Side-chain changes in a minibinder against an Oenococcus ABC transporter ATPase

The surface covered by this binder was a mix of helices, loops and a short stretch of strand, with aromatic and aliphatic side chains lying among charged ones. It belonged to the ATPase component of an ABC-type multidrug transport system from Oenococcus, and the sequence used may be just one domain of that protein. All structures and binding outcomes here were computed, not measured.

Target sequence: MAYLSLKEINKSYGSKVAFHHQDFSFSKNEIVFFVGKNGVGKTTLMEIIVGLNQIDEGEIILDKRELKVPYDLSSREKFSFLPTEDQLIDFLTARENLSYFAEIYRIKKYQDKIGDLIKDYQFSDQEGKLIKGYSKGMKRRLSLALIDLINSPIIVLDEPSLGLDIYNVNFLRKKLPEYRSEGKLVIVTSHDLLLCQRLADRVYLFSDNKIIEYQTGEIDKIERGILDSYETNSY

Starting binder, 72 residues: MTLRELVEEMHNQVAAAFEATGRLPSFPGMFVEEMERAKARGLDNDESDLLPEVRALFREFMDEFIEELRRR

Predicted structure:
């Protein structure tokens, strides 16, 4: 039985159809990648999953219960979403950001937890420095520390490696399997096939007309499928 | 618009985003836009040295919001 299921979903924007009777299923302890060219529904699906966008028809089932659409607060709390842009307060320090979010999310006894996050995410030597001075990679690491602090069962990452140097991509490579081992579902969009090859348990390939599911051992088929989707309109 | 009002507006956007979605908007765009609004309103200030006051005011509004959440 799937942990999260989207069944017979339909979504349109005026005359543009994003999904027509489409199904998706996801399990606990799983890393699933969405791959494919831009503009073919990956972002729309991620937004639907986390409750930022509404389906027109269909069902969303989490842990054997149909979620109310639009999502209520308790449903939204099951999902942590990291969009392409980090959502941090630039004129606060790392500790101040984590503390503020801990208070808002009502995380109990968070001071020791934040201390551990500062250390584990390599901010011990950044005490007193404001986020506005951080590199993109440092902001991404702090965003991941925030995801750990919130501790949702489902983690959704939109292009999490985009613009990162190899050090911070390696940090991500170590972190995502840890989430999986903790029983979490991790959903990732990415154009980085090496990252996909290293991390994915399953892959959904998005193209103009269809979405094809692959297993991790099918990376050559995934690469061919991506290249074919770009070559449809060239000679 | 006073600096206090500007910082209150910044924090109100954070609070509203959290109330509506459980997520926060990106601050870099908001902070730059709010500073441009202050400048466009003819606020005479040294923008290079506003950060300590902005931080102090923001913490004040953070504390007020946290107290409000605790009362619910």
């Amino acid at each position: 039985m799937a942990y999260l299921s989207l069944k017979e979903i339909n979504k349109s924007y005026g005359s543009k159809v994003a999904f027509h009777h489409q199904d998706f299923s996801f399990s606990k302890n799983e890393i699933v990648f969405f791959v494919g060219k831009n503009g073919v529904g990956k972002t729309t699906l991620m937004e639907i999953i986390v409750g930022l966008n509404q389906i027109d028809e269909g069902e969303i089932i989490l842990d054997k219960r149909e979620l109310k659409v639009p999502y209520d607060l308790s449903s939204r709390e099951k999902f942590s979403f990291l969009p392409t842009e980090d959502q941090l307060i630039d004129f606060l320090t790392a500790r101040e950001n984590l503390s503020y979010f801990a208070e808002i999310y009502r995380i109990k006894k968070y001071q020791d937890k934040i201390g551990d996050l500062i250390k584990d995410y390599q901010f011990s030597d950044q005490e007193g420095k404001l986020i506005k001075g951080y590199s993109k990679g440092m902001k991404r690491r702090l965003s991941l520390a925030l995801i750990d602090l919130i501790n949702s069962p489902i983690i959704v990452l939109d292009e999490p490696s985009l613009g990162l140097d190899i050090y911070n991509v390696n940090f991500l490579r170590k972190k995502l399997p840890e989430y999986r081992s903790e029983g979490k579902l991790v959903i990732v969009t990415s154009h980085d096939l090496l990252l996909c090859q290293r991390l994915a348990d399953r892959v959904y390939l998005f193209s103009d007309n269809k979405i094809i599911e692959y297993q991790t051992g099918e990376i050559d088929k995934i690469e061919r499928g991506i290249l074919d989707s770009y070559e449809t309109n060239s000679y | 618009m006073t600096l206090r009002e500007l910082v209150e507006e910044m924090h109100n956007q954070v609070a509203a985003a959290f109330e509506a979605t459980g997520r926060l908007p990106s601050f870099p765009g908001m902070f730059v836009e709010e500073m441009e609004r202050a400048k466009a309103r003819g606020l005479d200030n040294d923008e290079s040295d506003l950060l300590p006051e902005v931080r102090a005011l923001f913490r004040e509004f953070m504390d007020e919001f946290i107290e409000e959440l605790r009362r619910r």

In the starting model, the binder's first helix lay against target F91, Y100, I104 and Y105, and the loop after it reached I89 and F101. The second helix touched F91, while the third ran from L130 across to R106, with salt bridges to E96 and E103. Each mutant was made from the best design so far, which I call the template, and was compared with it.

The first mutant was R23W, in the binder loop between the first and second helices. The arginine only grazed target V50, L52, F79, F81 and Y105. This mutant scored about level with the template and was not kept. The tryptophan settled against target F79, S80 and F81, a reasonable home for an aromatic ring, but the closer fit brought no clear benefit in this design.

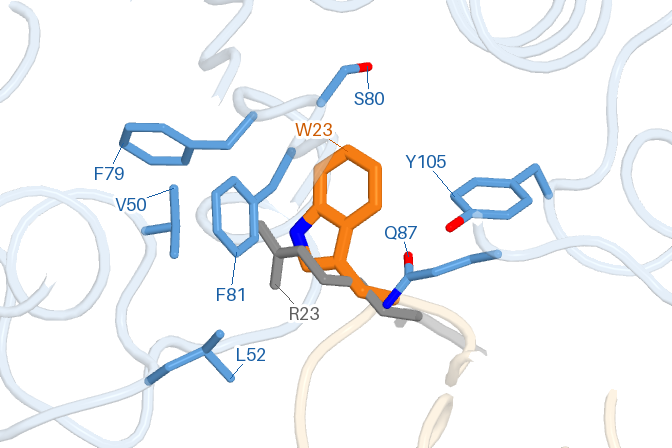
R23W near target V50, L52, F79, S80 and F81, with the old side chain in gray, the new one in orange and target residues in blue. These views use one predicted model apiece and draw its polar contacts as dashes; the text follows the consensus of the predictions, so the two can differ.

E34I changed a glutamate in the binder's second helix that had no consistent contact with the target. It scored above the template and replaced it. The isoleucine rested against target F91, as binder M30 now did too, and the backbones of binder M30 and F31 made hydrogen bonds with target D90. Binder M10 lost its contact with F91. A nonpolar side chain probably suited that ring better than a carboxylate and helped seat the second helix.

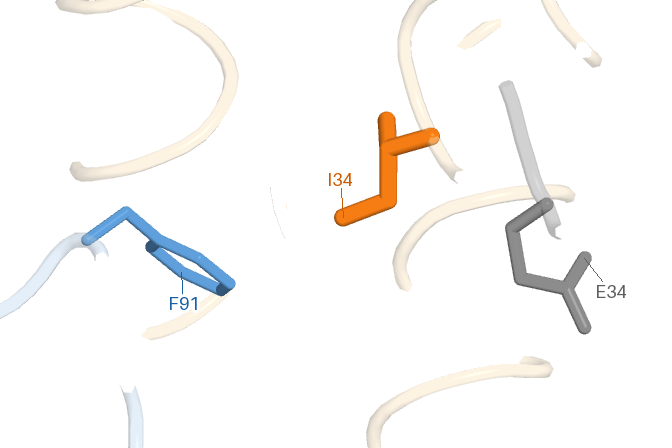
E34I beside target F91.

In the binder loop, P25Q replaced a proline that just brushed target Q87. The score hardly moved, so the proline stayed. Glutamine made equally slight contact with Q87, and a backbone hydrogen bond from binder L24 to that residue disappeared without any evident cost.

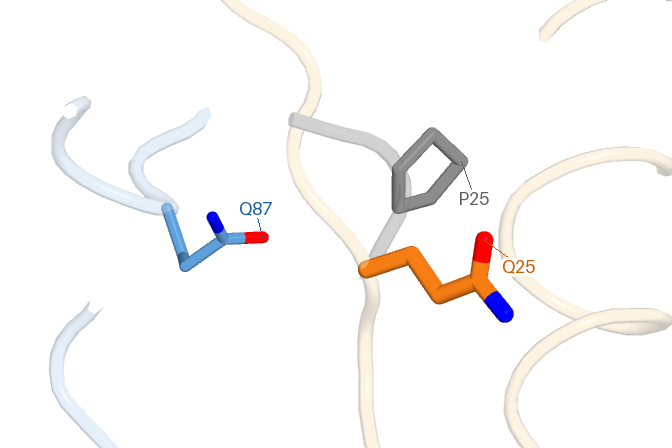
P25Q near target Q87, with the old binder laid onto the new pose.

M62Q was made in the binder's third helix, where methionine lay against target L92 and Y100. This mutant scored on a par with the template and was set aside. Glutamine kept the Y100 contact but not the one with L92, which suggested that reaching L92 from here mattered little.

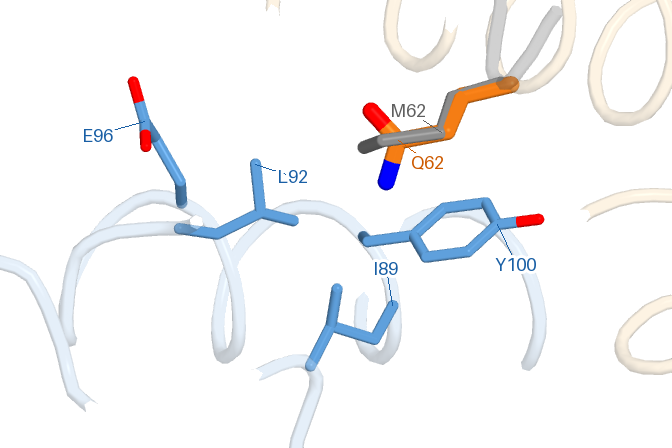
M62Q among target I89, L92, E96 and Y100.

Next came M30Q in the second helix. The methionine touched target F91, and its backbone was hydrogen bonded to D90. The result was essentially a tie, leaving the template as it was. Glutamine preserved both interactions and added hydrogen bonds to the backbone of target L88 and D90, but binder I34 lost contact with F91 and binder M62 with L92. The polar gains and nonpolar losses may have cancelled.

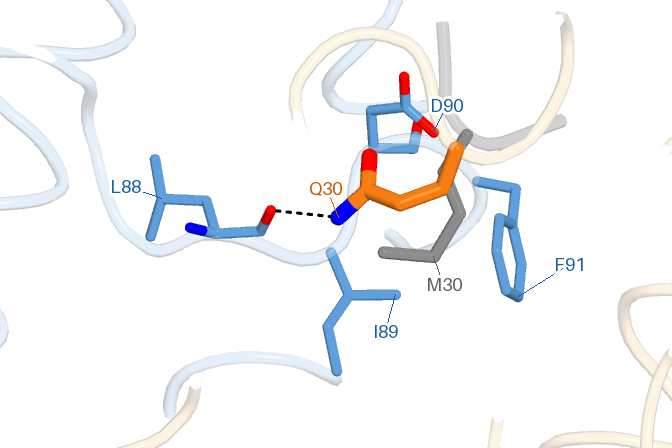
M30Q alongside target L88, I89, D90 and F91.

S26N enlarged a binder loop serine that formed a hydrogen bond to the backbone of target E85. It scored below the template. Asparagine still bonded to E85, but the backbone bonds from binder M30 and F31 to target D90 were lost, as was the bond from binder H11 to target Y100. The short serine probably let the loop sit close to the target, whereas the larger amide displaced its neighbors.

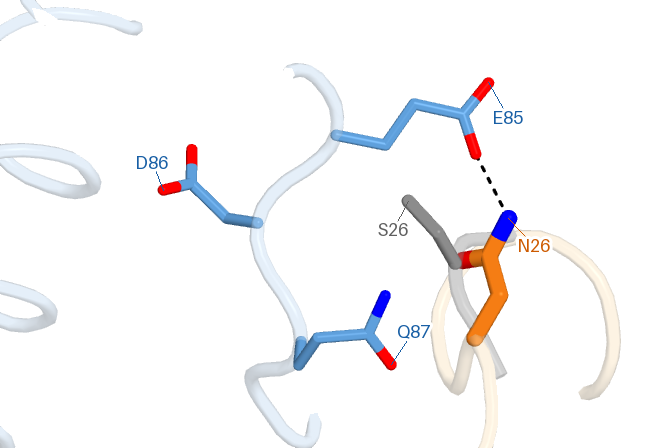
S26N near target E85, D86 and Q87.

Binder F58, in the third helix, sat against target I89, F91 and L92, and was changed with F58N. The mutant scored far below the template. No reliable bound arrangement was predicted, so there were no new contacts to inspect. A small polar amide was presumably a poor substitute for a large ring among three hydrophobic side chains.

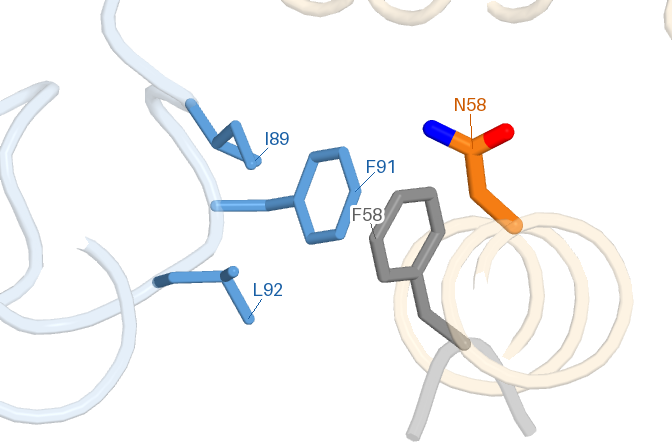
F58N with target I89, F91 and L92.

M62A cut the methionine that touched target L92 and Y100 back to a methyl group. Its score was much the same as the template's, and it was not carried forward. Alanine still met Y100, and binder V14 came into contact with that tyrosine too. A long side chain seemed dispensable at position 62.

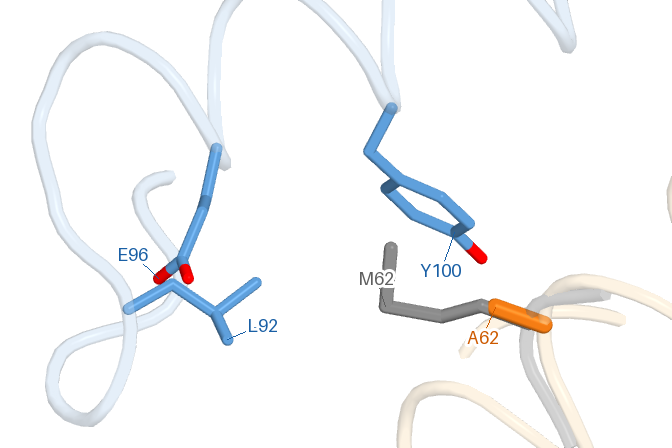
M62A near target L92, E96 and Y100.

R23E reversed the charge of the binder loop arginine, which in the current template rested against target L52 and F81. This one came out below the template. Glutamate kept the L52 contact and made a hydrogen bond to the backbone of F81, but no longer lay against that residue as arginine had. A short, negative side chain probably covered this largely nonpolar patch less well.

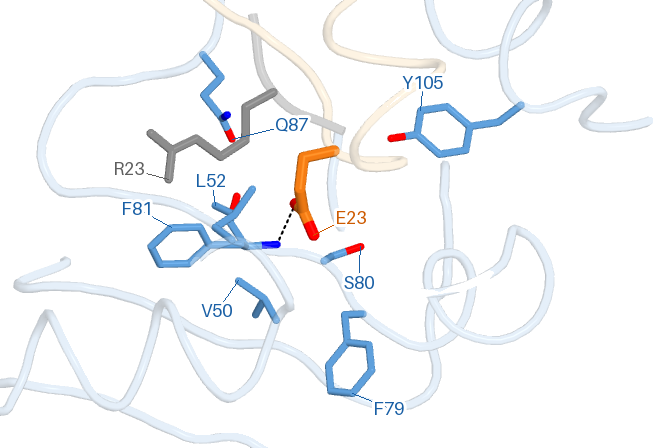
R23E near target V50, L52, F79, S80 and F81.

In the binder's first helix, E19L replaced a glutamate with only a glancing contact to target R76. The two designs scored about alike, and the template stood. Leucine also scarcely reached R76, so the added hydrophobic surface seemed to have little to bury itself against.

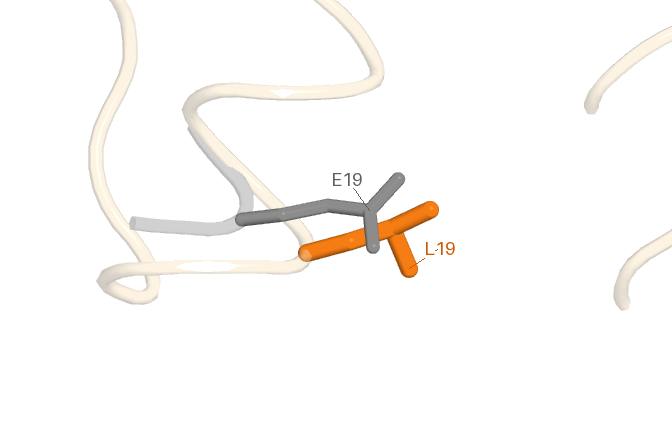
E19L, with no target residue close enough to be drawn.

F58H put an imidazole in place of the binder phenyl ring that contacted target I89, F91 and L92. The score fell far below the template's, and the prediction gave no dependable placement for the binder. Aromatic character alone was apparently not enough, probably because histidine is smaller and has nitrogens that need polar partners.

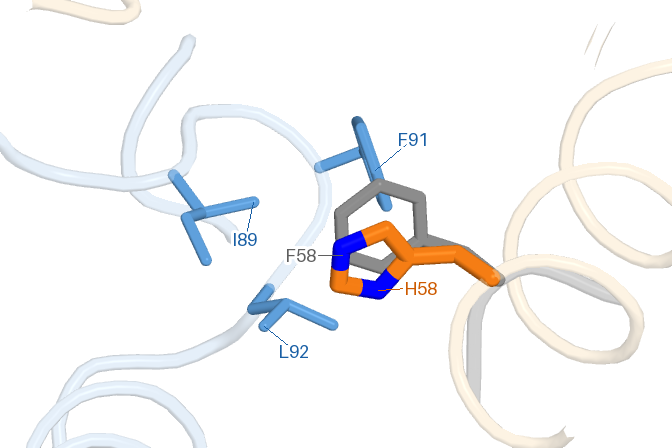
F58H with target I89, F91 and L92.

With I34R, arginine replaced the binder isoleucine that leaned on target F91. The mutant scored below the template. Arginine found no lasting contact, binder M30 left F91, the backbone bonds from M30 and F31 to target D90 vanished, and binder M10 returned to F91. This essentially undid the effects of E34I. Both charges had now done worse than isoleucine, which suggested that the gain came from its nonpolar contact and not just from removing a negative charge.

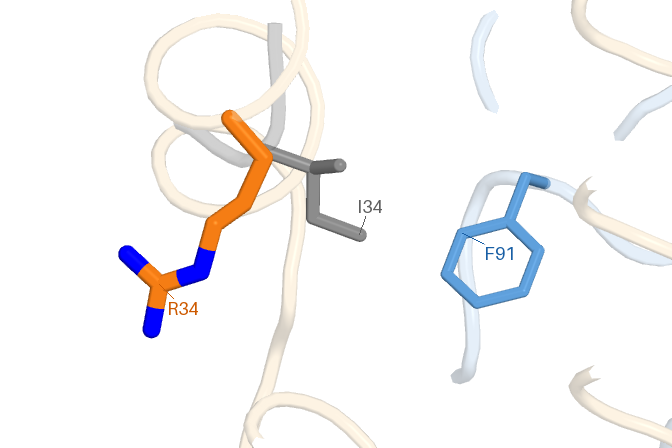
I34R beside target F91.

R23W was then tried on the template containing I34, where the arginine lay against target L52 and F81. It scored above the template and was carried forward. Tryptophan contacted target V50, L52, F79, S80 and F81 and made a hydrogen bond to the backbone of V50. Next door, binder L24 gained a contact with target I104 and a backbone bond to Y105, although binder H11 lost its bond to Y100 and binder L69 its contact with I104. The indole probably suited the patch by offering both a broad nonpolar face and a hydrogen bond donor. The same change had been neutral before E34I, so the reseated second helix may have helped the loop take advantage of it.

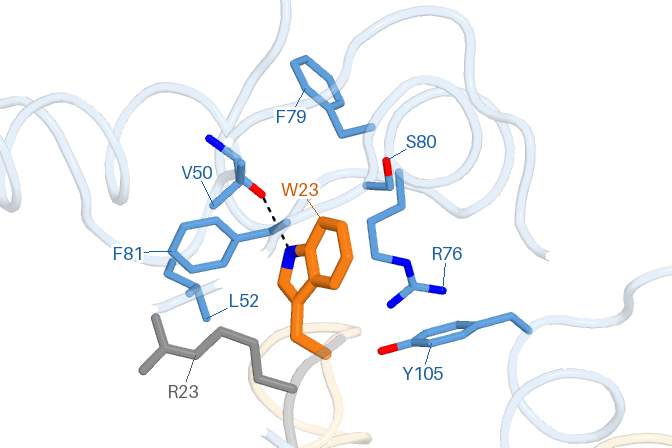
R23W among target V50, L52, R76, F79, S80, F81 and Y105.

F58Q was made on this template, in which the binder phenylalanine contacted target I89 and F91. It landed far below the template. Glutamine only skimmed I89. Binder F31 moved onto I89 and binder M35 and L51 onto F91, while binder F18 and L24 lost interactions with target Y105 and binder S26 lost its bond to E85. As with asparagine and histidine, the likely problem was the loss of a large hydrophobic ring, which the neighbors could not make up for.

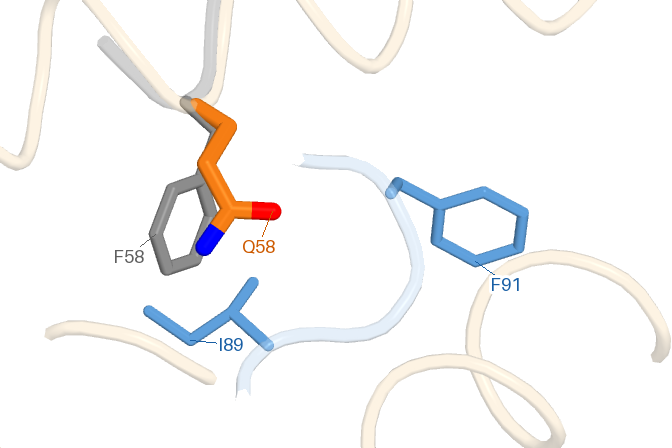
F58Q with target I89 and F91.

M62Q was revisited with both I34 and W23 present, and the methionine now touched only target Y100. The mutant scored above the template and took its place. Glutamine kept that contact, while binder L24 gained one with Y100 and binder R59 lay more closely against target E96. These small adjustments did not fully explain the gain. Because the change had been neutral before R23W, its benefit seemed to depend on the rest of the design.

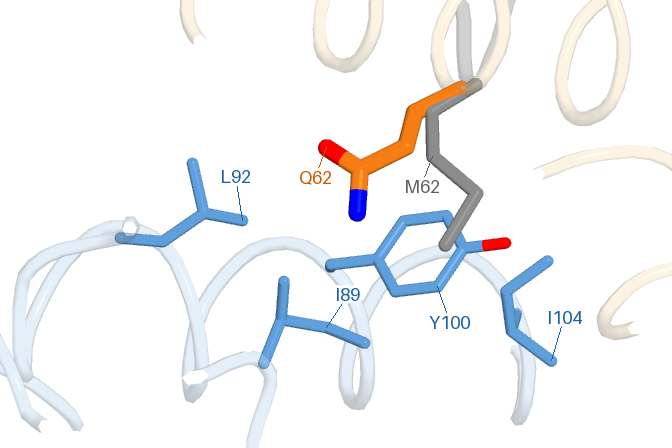
M62Q among target I89, L92, Y100 and I104.

Near the end of the binder's third helix, L69V shortened a leucine whose backbone was hydrogen bonded to target R106. This scored far below the template. The R106 bond survived, but distant binder W23 lost its bond to V50 and its contact with R76, and binder L24 lost its bond to Y105. New hydrogen bonds from binder H11, G22 and G29 did not compensate. The local contacts did not explain the drop, though valine is less favorable in helices and may have disturbed the binder's own packing.

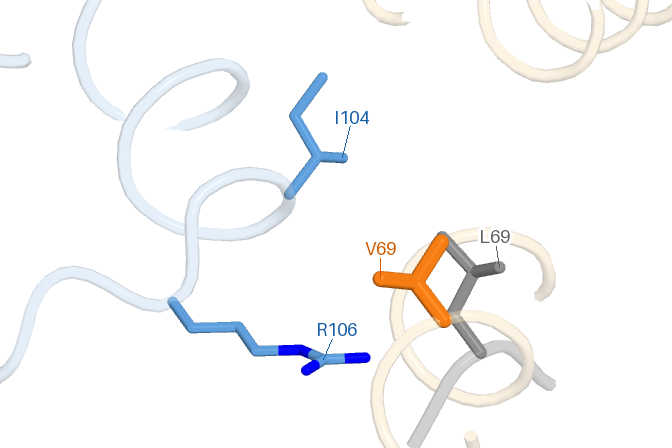
L69V near target I104 and R106.

P25G removed the ring of the binder loop proline, which made only light contact with target Q87. The mutant scored below the template. Glycine was just as marginal at Q87, but binder W23 lost its bond to V50 and its contacts with R76 and F79, even as binder H11, E19 and G22 gained hydrogen bonds. Glutamine had been tolerated here on an earlier template, so the cause may have been glycine's unusual flexibility loosening the loop that held W23.

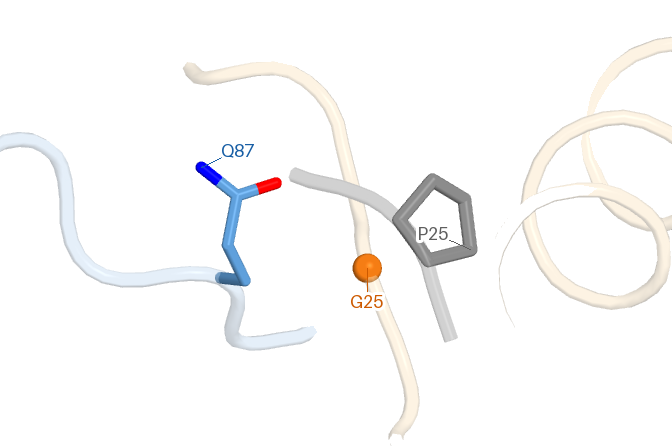
P25G near target Q87.

The best design overall combined E34I, R23W and M62Q. It scored far above the starting binder, and its interface was predicted with confidence.

Final binder: MTLRELVEEMHNQVAAAFEATGWLPSFPGMFVEIMERAKARGLDNDESDLLPEVRALFREFQDEFIEELRRR

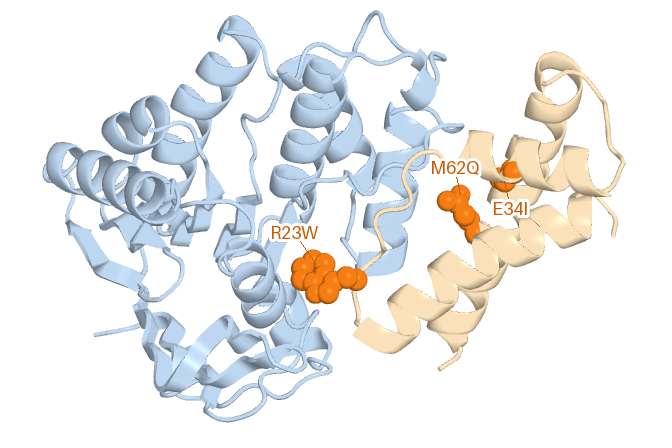
The whole final complex, with the target in pale blue, the binder in pale orange and the side chains that differ from the start as orange spheres.

For this target, the predictions favored a binder that covered two hydrophobic patches. At target I89 and F91, they favored phenylalanine at binder position 58 and a nonpolar side chain such as isoleucine at 34. At target V50, L52, F79 and F81, they favored tryptophan at binder position 23, once I34 was in place. The binder loop did best with a small serine at 26, bonded to the target backbone, and with proline over glycine at 25. Leucine was strongly preferred to valine at 69.

Binder position 62, against target Y100, was tolerant, with glutamine ahead in the presence of I34 and W23. The changes at 19 and 30 made little difference. Binder F18, L24 and F65 against target I104, and the salt bridges from binder R55 and R70 to target E96 and E103, were part of the final model but were never tested by mutation. The predictions argued most strongly against polar replacements at 58 and valine at 69, and also against a charge at 34, glutamate at 23, asparagine at 26 and glycine at 25.